The target is a type II toxin-antitoxin system HicB family antitoxin from Trebonia sp., or possibly one domain of it.

Target sequence: METTTYSALCERAGRWWTIRVPQVDGLTAQVRSLDQAEIVTRQSIARFLGIPPESIRVEVIPDAPAPVARALQARHAARQAAHAAGQATRAALEALAREGCPFHDAATLLGLTPAEIDHYGPAEAAMPGLRDDSGSLETAGQ

Starting minibinder: SDELQEEYQRLRREARRKAIRKFDKIKEEKGGSEEGQEEIEKVLKEMQEEFEKLEEEFLERERRRQ

Computed backbone of the complex, before any changes:
Amino acid sequence: METTTYSALCERAGRWWTIRVPQVDGLTAQVRSLDQAEIVTRQSIARFLGIPPESIRVEVIPDAPAPVARALQARHAARQAAHAAGQATRAALEALAREGCPFHDAATLLGLTPAEIDHYGPAEAAMPGLRDDSGSLETAGQ
Amino acid sequence: SDELQEEYQRLRREARRKAIRKFDKIKEEKGGSEEGQEEIEKVLKEMQEEFEKLEEEFLERERRRQ
């Protein structure tokens, strides 16, 4: 599918962010929260041009004071890095599982936080004796 | 707020305002044309490059103050 990138230039106007899209003549939009700017802009472009939202990419460019802009930029970069790390972590856990690596060893290798262990951990690991009431060797290691 | 931060923000806002004035002028002269759309994309690229230069200078000056 062919995609086109549009620029959402956001300026503070009272309690609202006003959005201009230079590539689309006559289109403006408003959001109360900057985190809604991408979604609202994509939907507005799709409606205005009559094209599928899936073909639309939006780059949000806010006009903000330097300390705010620095914080927003850093927070955006952190979210992007966290997303990429999550994708890589899922792929690594799947690969280690296919190799027979126990989850606790995979978690140690990847340096998972307690929250990540709760998130990715199998429910079976929380109840290790349920399936192994026979006293097999597997219960000794779990 | 630090004087360097205020200067950076002022210059960034000026670059943004300059780009917006160019968008308005392109709309008036070439609105809807393929040539106008190409000029808009060029102005957007120039604005983003200016933002990157201003940010880099700001960060370098902050680093030198340490």

All structures and binding effects described here are computed predictions that only experiments could confirm.

The first mutant carries Glu41→Asp, in the binder's second helix. The starting design cannot be placed on the target with confidence, so Glu41 has no known partner. The predicted outcome is a loss of binding, and the starting design remains the current lead. The mutant's placement is equally uncertain, so contacts offer no explanation, though aspartate's lower helix propensity may play a part.

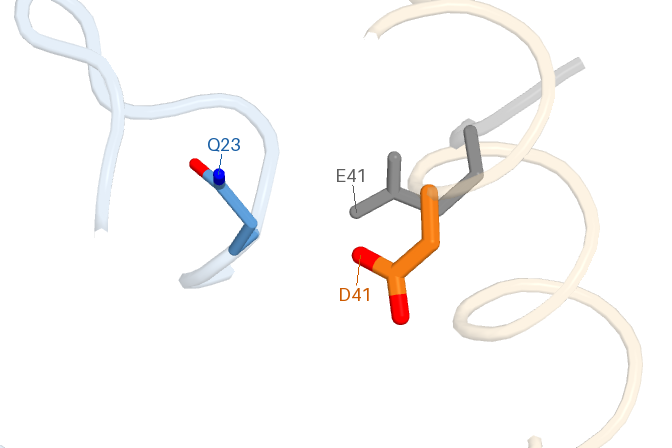
Glu41→Asp with target Gln23, showing the old side chain in gray, the new one in orange and target residues in blue. Each close-up shows one of several predicted models, with close polar atoms joined by dashes; the description keeps to bonds found in a majority of the models.

Leu59→Pro changes a residue farther along the second helix, also without an assigned partner. Engineered into the current lead, it is predicted to leave binding about the same, and it is not kept. There is still no reliable binding mode. Proline usually disrupts helices, so a tie between two poorly placed designs is weak evidence that this position tolerates it.

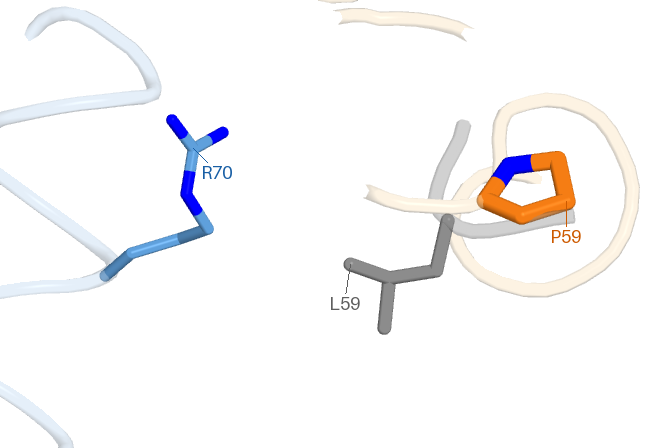
Leu59→Pro with target Arg70.

Gln9→Asp moves to the first helix, where Gln9 likewise has no established contact. This substitution is predicted to strengthen binding, and the mutant becomes the current lead. A defined interface now appears, with Asp9 resting against target Pro65 and Ala66 and hydrogen bonding to the Ala66 backbone. Here a target loop runs into a helix. Backbone NH groups at the start of a helix lack their usual partners, and a short, negatively charged side chain is probably well suited to capping one.

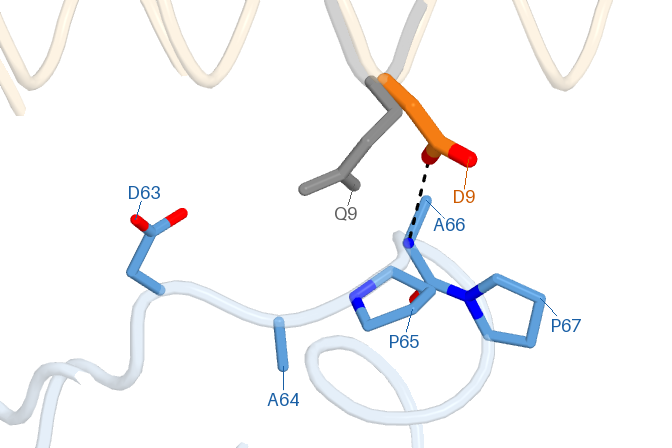
Gln9→Asp with target Asp63, Ala64, Pro65, Ala66 and Pro67.

Ile20→Phe enlarges a first-helix residue that only grazes target Leu9, Glu11 and Arg20. Carrying it, the binder is predicted to bind worse than the current lead, which stays. The new ring does pack against target Leu9 and Arg20, and binder Arg12 and Lys27 gain salt bridges. However, the hydrogen bonds from binder Asp9 and Arg16 to the target backbone disappear. The ring may shift the whole binder, giving up more than it gains.

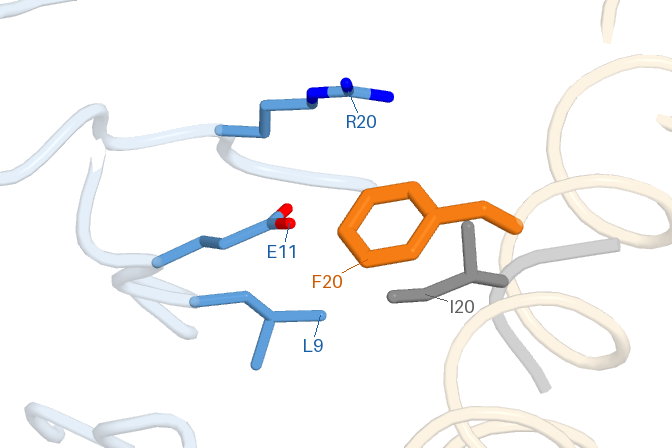
Ile20→Phe with target Leu9, Glu11 and Arg20.

Leu44→Val shortens a second-helix residue that lies against target Ser7, Pro22 and Gln23. Against the current lead, it is predicted to make a poorer binder, and it is dropped. Valine hardly reaches those three residues. Although binder Arg13 and Arg16 find new contacts, Lys27 loses its packing on target Asp25, and Met47 on target Ile61. Leucine's extra length probably helps seat this helix.

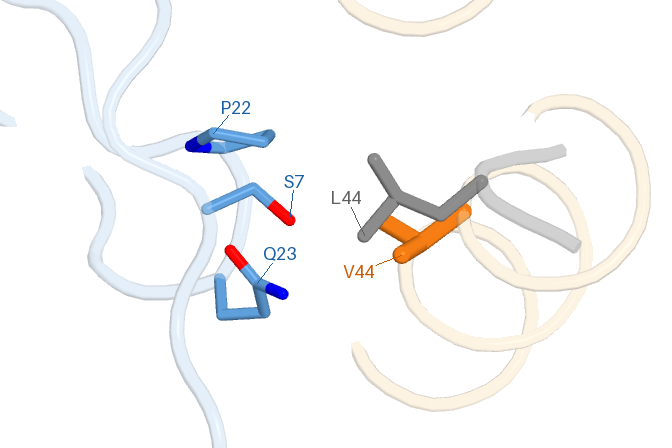
Leu44→Val with target Ser7, Pro22 and Gln23.

Arg13→Glu reverses the charge of a first-helix residue that just brushes target Asp63. The computed outcome is a large loss of binding, so Arg13 stays. The mutant no longer has a dependable position on the target. Repulsion between the new glutamate and Asp63 is a plausible cause, since charges can act on each other with little direct contact.

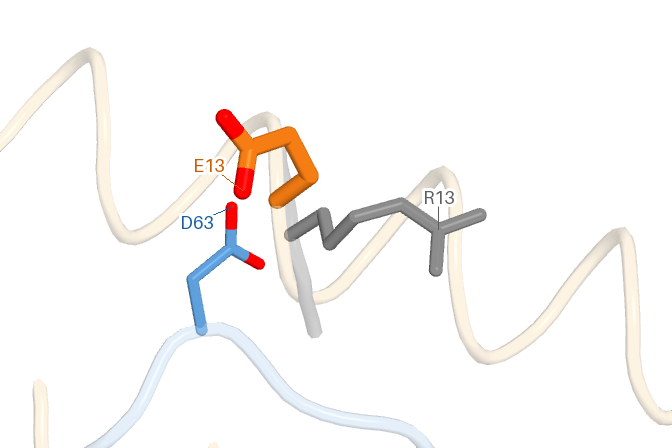
Arg13→Glu with target Asp63.

Asp9→Met replaces the binder residue that packs on target Pro65 and Ala66 and hydrogen bonds to the latter's backbone. Introduced into the current lead, it is predicted to loosen binding greatly, and Asp9 is retained. The defined binding mode is again lost. Methionine is long and nonpolar, while the original glutamine is polar but also long and uncharged. As neither gives a reliable complex, this site seems to need aspartate's short reach, its charge, or both.

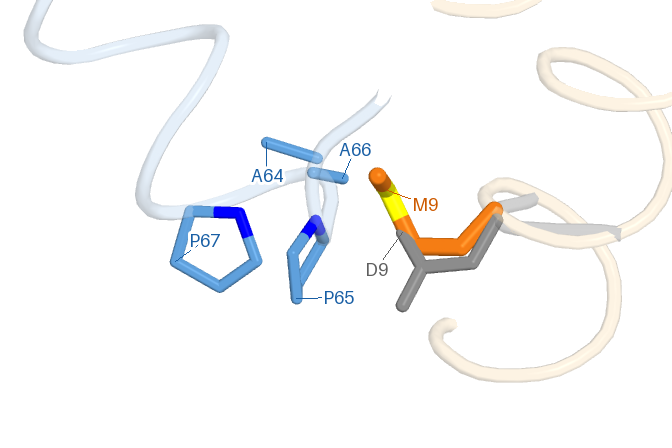
Asp9→Met, laid onto the earlier design's pose, with target Ala64, Pro65, Ala66 and Pro67.

The next mutant combines Arg12→Lys + Glu55→Asp + Phe58→Ala. In the first helix, Arg12 lightly touches target Pro62 and Ala69. In the second, Glu55 forms a salt bridge with target Arg70, which Phe58 grazes. The combination is predicted to leave binding essentially unchanged and is not adopted. Lys12 skims target Ala66, Asp55 and Ala58 make no lasting contact, and binder Tyr8 comes off Ala66. The lost contacts may contribute little at this stage, although opposing effects could be hidden within the trio.

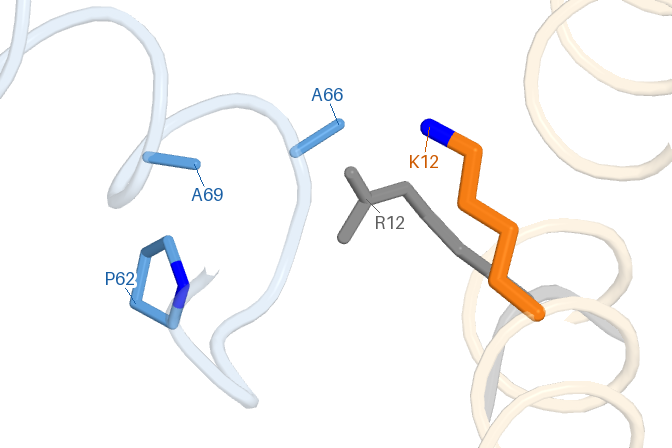
Arg12→Lys with target Pro62, Ala66 and Ala69.

Gln5→Asp alters a residue near the start of the first helix that packs against target Pro67. With it, the binder is predicted to bind far better, and this mutant becomes the current lead. Asp5 sits on target Ala66 and forms a salt bridge with Arg70, an ionic pairing that glutamine cannot make. Binder Tyr8 now packs on target Ala69, while Arg12 pairs with target Asp63 and hydrogen bonds to the Ala64 backbone. Binder Arg16, Leu44 and Met47 each give up a contact, but firmer anchoring at the target helix apparently outweighs that.

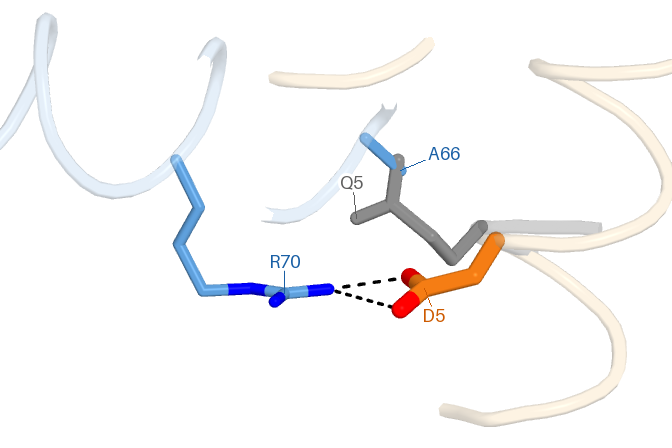
Gln5→Asp with target Ala66 and Arg70, the old binder laid onto the new pose.

Gln37→Leu changes a second-helix residue that hydrogen bonds to the backbone of target Gln23. Relative to the current lead, it is predicted to make a much poorer binder, and it is set aside. Leucine packs on Gln23, but its side chain cannot hydrogen bond. Distant contacts also go, including binder Asp5 on target Ala66, Tyr8 on Ala69 and the salt bridge from Arg12 to Asp63. The Gln37 bond may therefore help orient the entire binder.

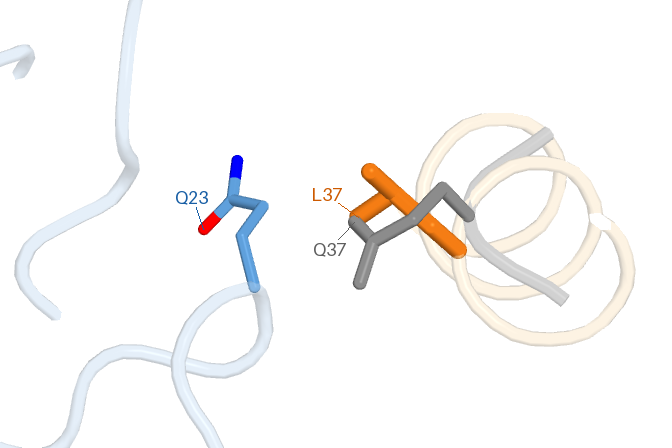
Gln37→Leu with target Gln23.

Lys27→His + Gly32→Gln + Leu59→Ile touches three parts of the binder. Lys27, in the first helix, hydrogen bonds to the backbone of target Pro22 and packs on Pro22 and Asp25. Gly32, in the connecting loop, has no steady partner, and Leu59, in the second helix, rests on target Gln73. The predicted outcome is a gain in binding, and all three substitutions enter the current lead.

His27 keeps the backbone bond and the Asp25 contact, Gln32 brushes target Gln23 and Asp25, and Ile59 stays on Gln73. Binder Gln37 and Ile40 also gain packing on Gln23. A closer fit around this target loop may explain the gain, but no single substitution can be credited.

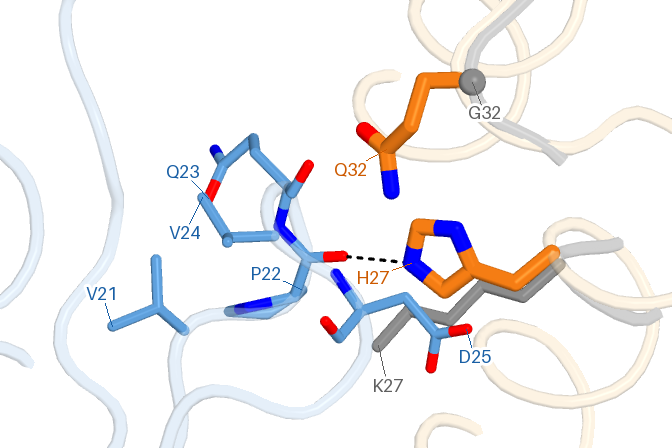
Lys27→His and Gly32→Gln with target Val21, Pro22, Gln23, Val24 and Asp25.

Gln48→Lys adds a charge in the second helix, where Gln48 makes only glancing contact with target Glu59 and Ile61. Built into the current lead, it is predicted to preserve binding without improving it, so Gln48 stays. Lys48 forms a salt bridge with target Glu59, while binder Gln37 loses its packing on Gln23. The two may offset each other, or the bridge may barely repay the cost of shedding water and immobilizing a flexible side chain.

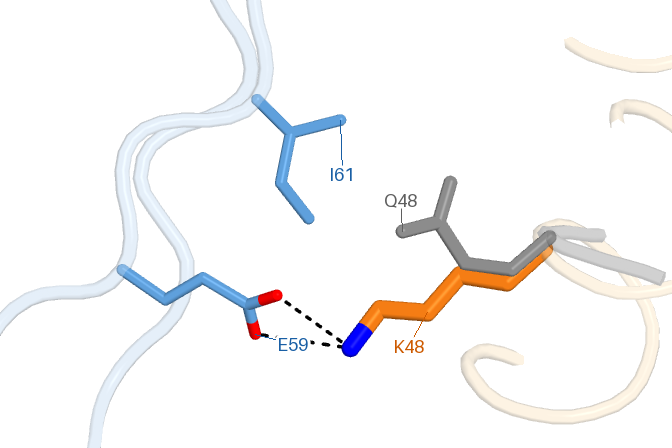
Gln48→Lys with target Glu59 and Ile61.

Leu11→Lys + Glu41→Asn + Phe58→Leu spans both helices. Binder Leu11 has no consistent target contact, Glu41 hydrogen bonds to target Gln23, and Phe58 now packs on target Ala66, Ala69 and Arg70. The set is predicted to leave binding much as it was and is not carried forward. Lys11 also lacks a partner, Asn41 keeps the hydrogen bond, and Leu58 still covers Ala66 and Arg70. Binder Leu44 gains contact with target Pro22. The tie probably reflects replacements that do much the same jobs as the originals.

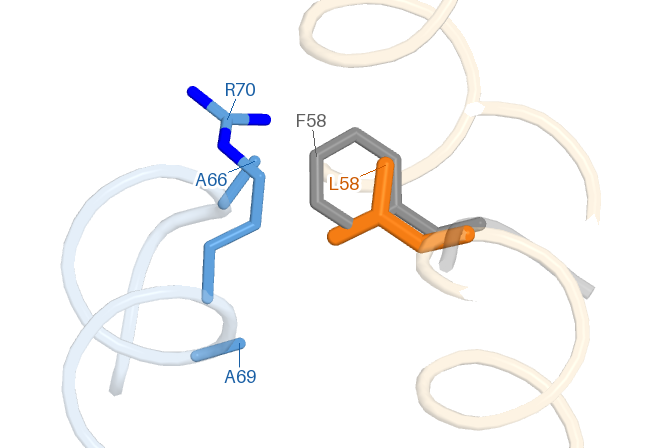
Phe58→Leu with target Ala66, Ala69 and Arg70.

His27→Trp + Ile40→Arg + Met47→Trp puts larger side chains at three interface positions. His27 bonds to the target Pro22 backbone and lies against Asp25. In the second helix, Ile40 packs on target Pro22 and Gln23, and Met47 on target Leu9. This mutant is predicted to bind far worse than the current lead, which is kept.

Trp27 retains the bond and spreads over target Gln23, Val24 and Asp25, and Trp47 still meets Leu9, but Arg40 scarcely touches Pro22 and Gln23. Binder Gln37 loses both its hydrogen bond and its packing, and Ile20 leaves target Arg20. Crowding may push the binder out of position, though the responsibility cannot be divided among the three substitutions.

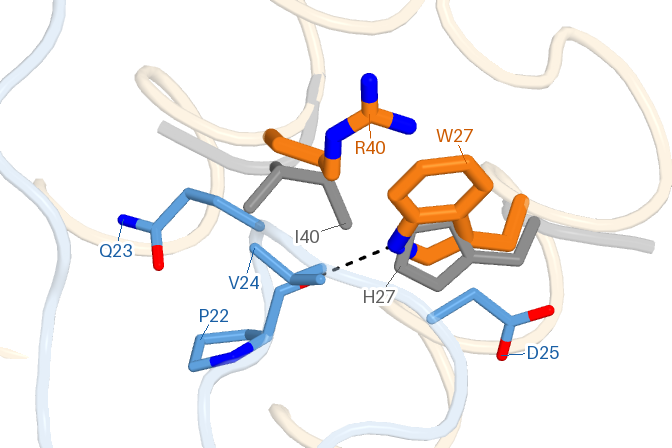
His27→Trp and Ile40→Arg with target Pro22, Gln23, Val24 and Asp25.

Arg16→Val replaces a first-helix residue that forms a salt bridge with Glu11 on a target strand. Against the current lead, it is predicted to leave a far weaker binder, and it is discarded. Val16 makes no stable contact, binder Met47 loses target Leu9, and Phe58 loses Ala66 and Ala69. Valine has neither the reach nor the charge to engage Glu11, and that link probably steadies the packing elsewhere.

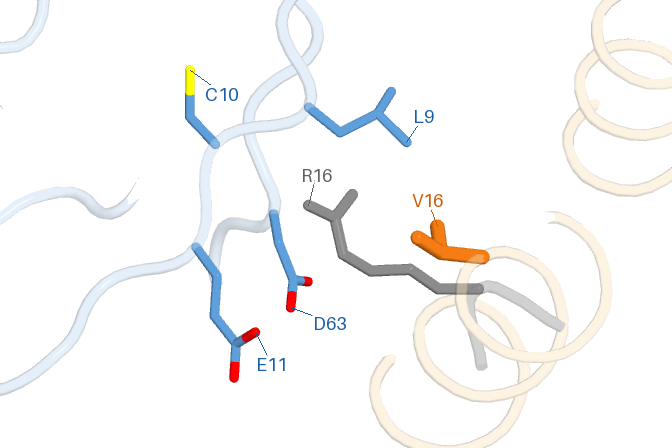
Arg16→Val with target Leu9, Cys10, Glu11 and Asp63.

Tyr8→Val removes a first-helix ring that covers target Ala66 and Ala69. The predicted outcome is a large loss of binding, so Tyr8 stays. Valine reaches only Ala66. Binder Asp9 and Arg16 pick up contacts, but Asp5, Ile20 and Gln37 each lose packing. Because the two alanines are so small, the binder probably has to supply the bulk that fills this part of the interface.

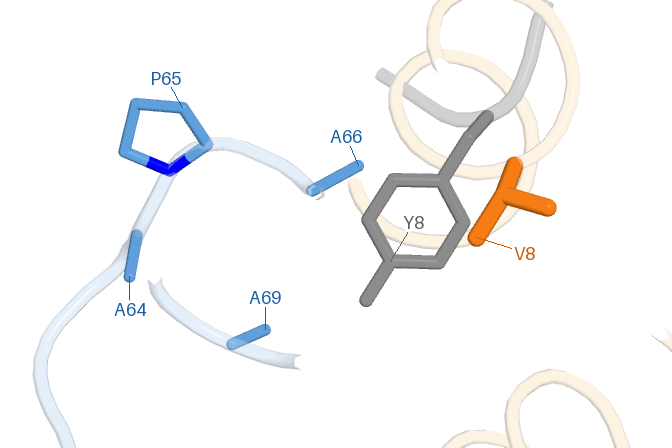
Tyr8→Val with target Ala64, Pro65, Ala66 and Ala69.

The best design overall carries Gln5→Asp + Gln9→Asp + Lys27→His + Gly32→Gln + Leu59→Ile. It has a confidently modelled interface and is predicted to bind far better than the starting design.

Final sequence: SDELDEEYDRLRREARRKAIRKFDKIHEEKGQSEEGQEEIEKVLKEMQEEFEKLEEEFIERERRRQ

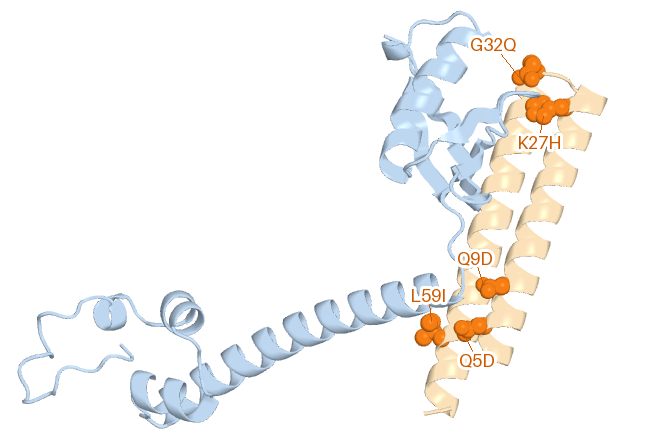
The final complex, with the target in pale blue, the binder in pale orange and the side chains that differ from the start as orange spheres.

The predictions favor a binder that holds three parts of this target. At the start of the target helix, they favor aspartate at binder position 9 for the Ala66 backbone, aspartate at 5 for Arg70, and a large ring at 8 over Ala66 and Ala69. Binder Phe58, Ile59 and Glu62 add to this patch, with some apparent latitude at 58.

Along the target strands and the adjoining loop, they favor positive charge, with binder Arg16 paired to Glu11 and Arg12 to Asp63, and Arg13 nearby. Medium-sized nonpolar side chains at binder positions 20, 44 and 47 cover target Arg20, Ser7 and Leu9, respectively.

At the target loop from Pro22 to Asp25, they favor side chains that hydrogen bond to the backbone, as binder Gln37 and His27 do. Ile40 packs alongside, and a polar residue at 41 meets target Gln23.

The predictions argue against negative charge at binder position 13, nonpolar replacements at 9, 16 or 37, and shrinking 8 or 44 to valine. They also disfavor extra bulk at 20, or at 27, 40 and 47 together. A new contact at one position tends not to help when it displaces the anchors elsewhere.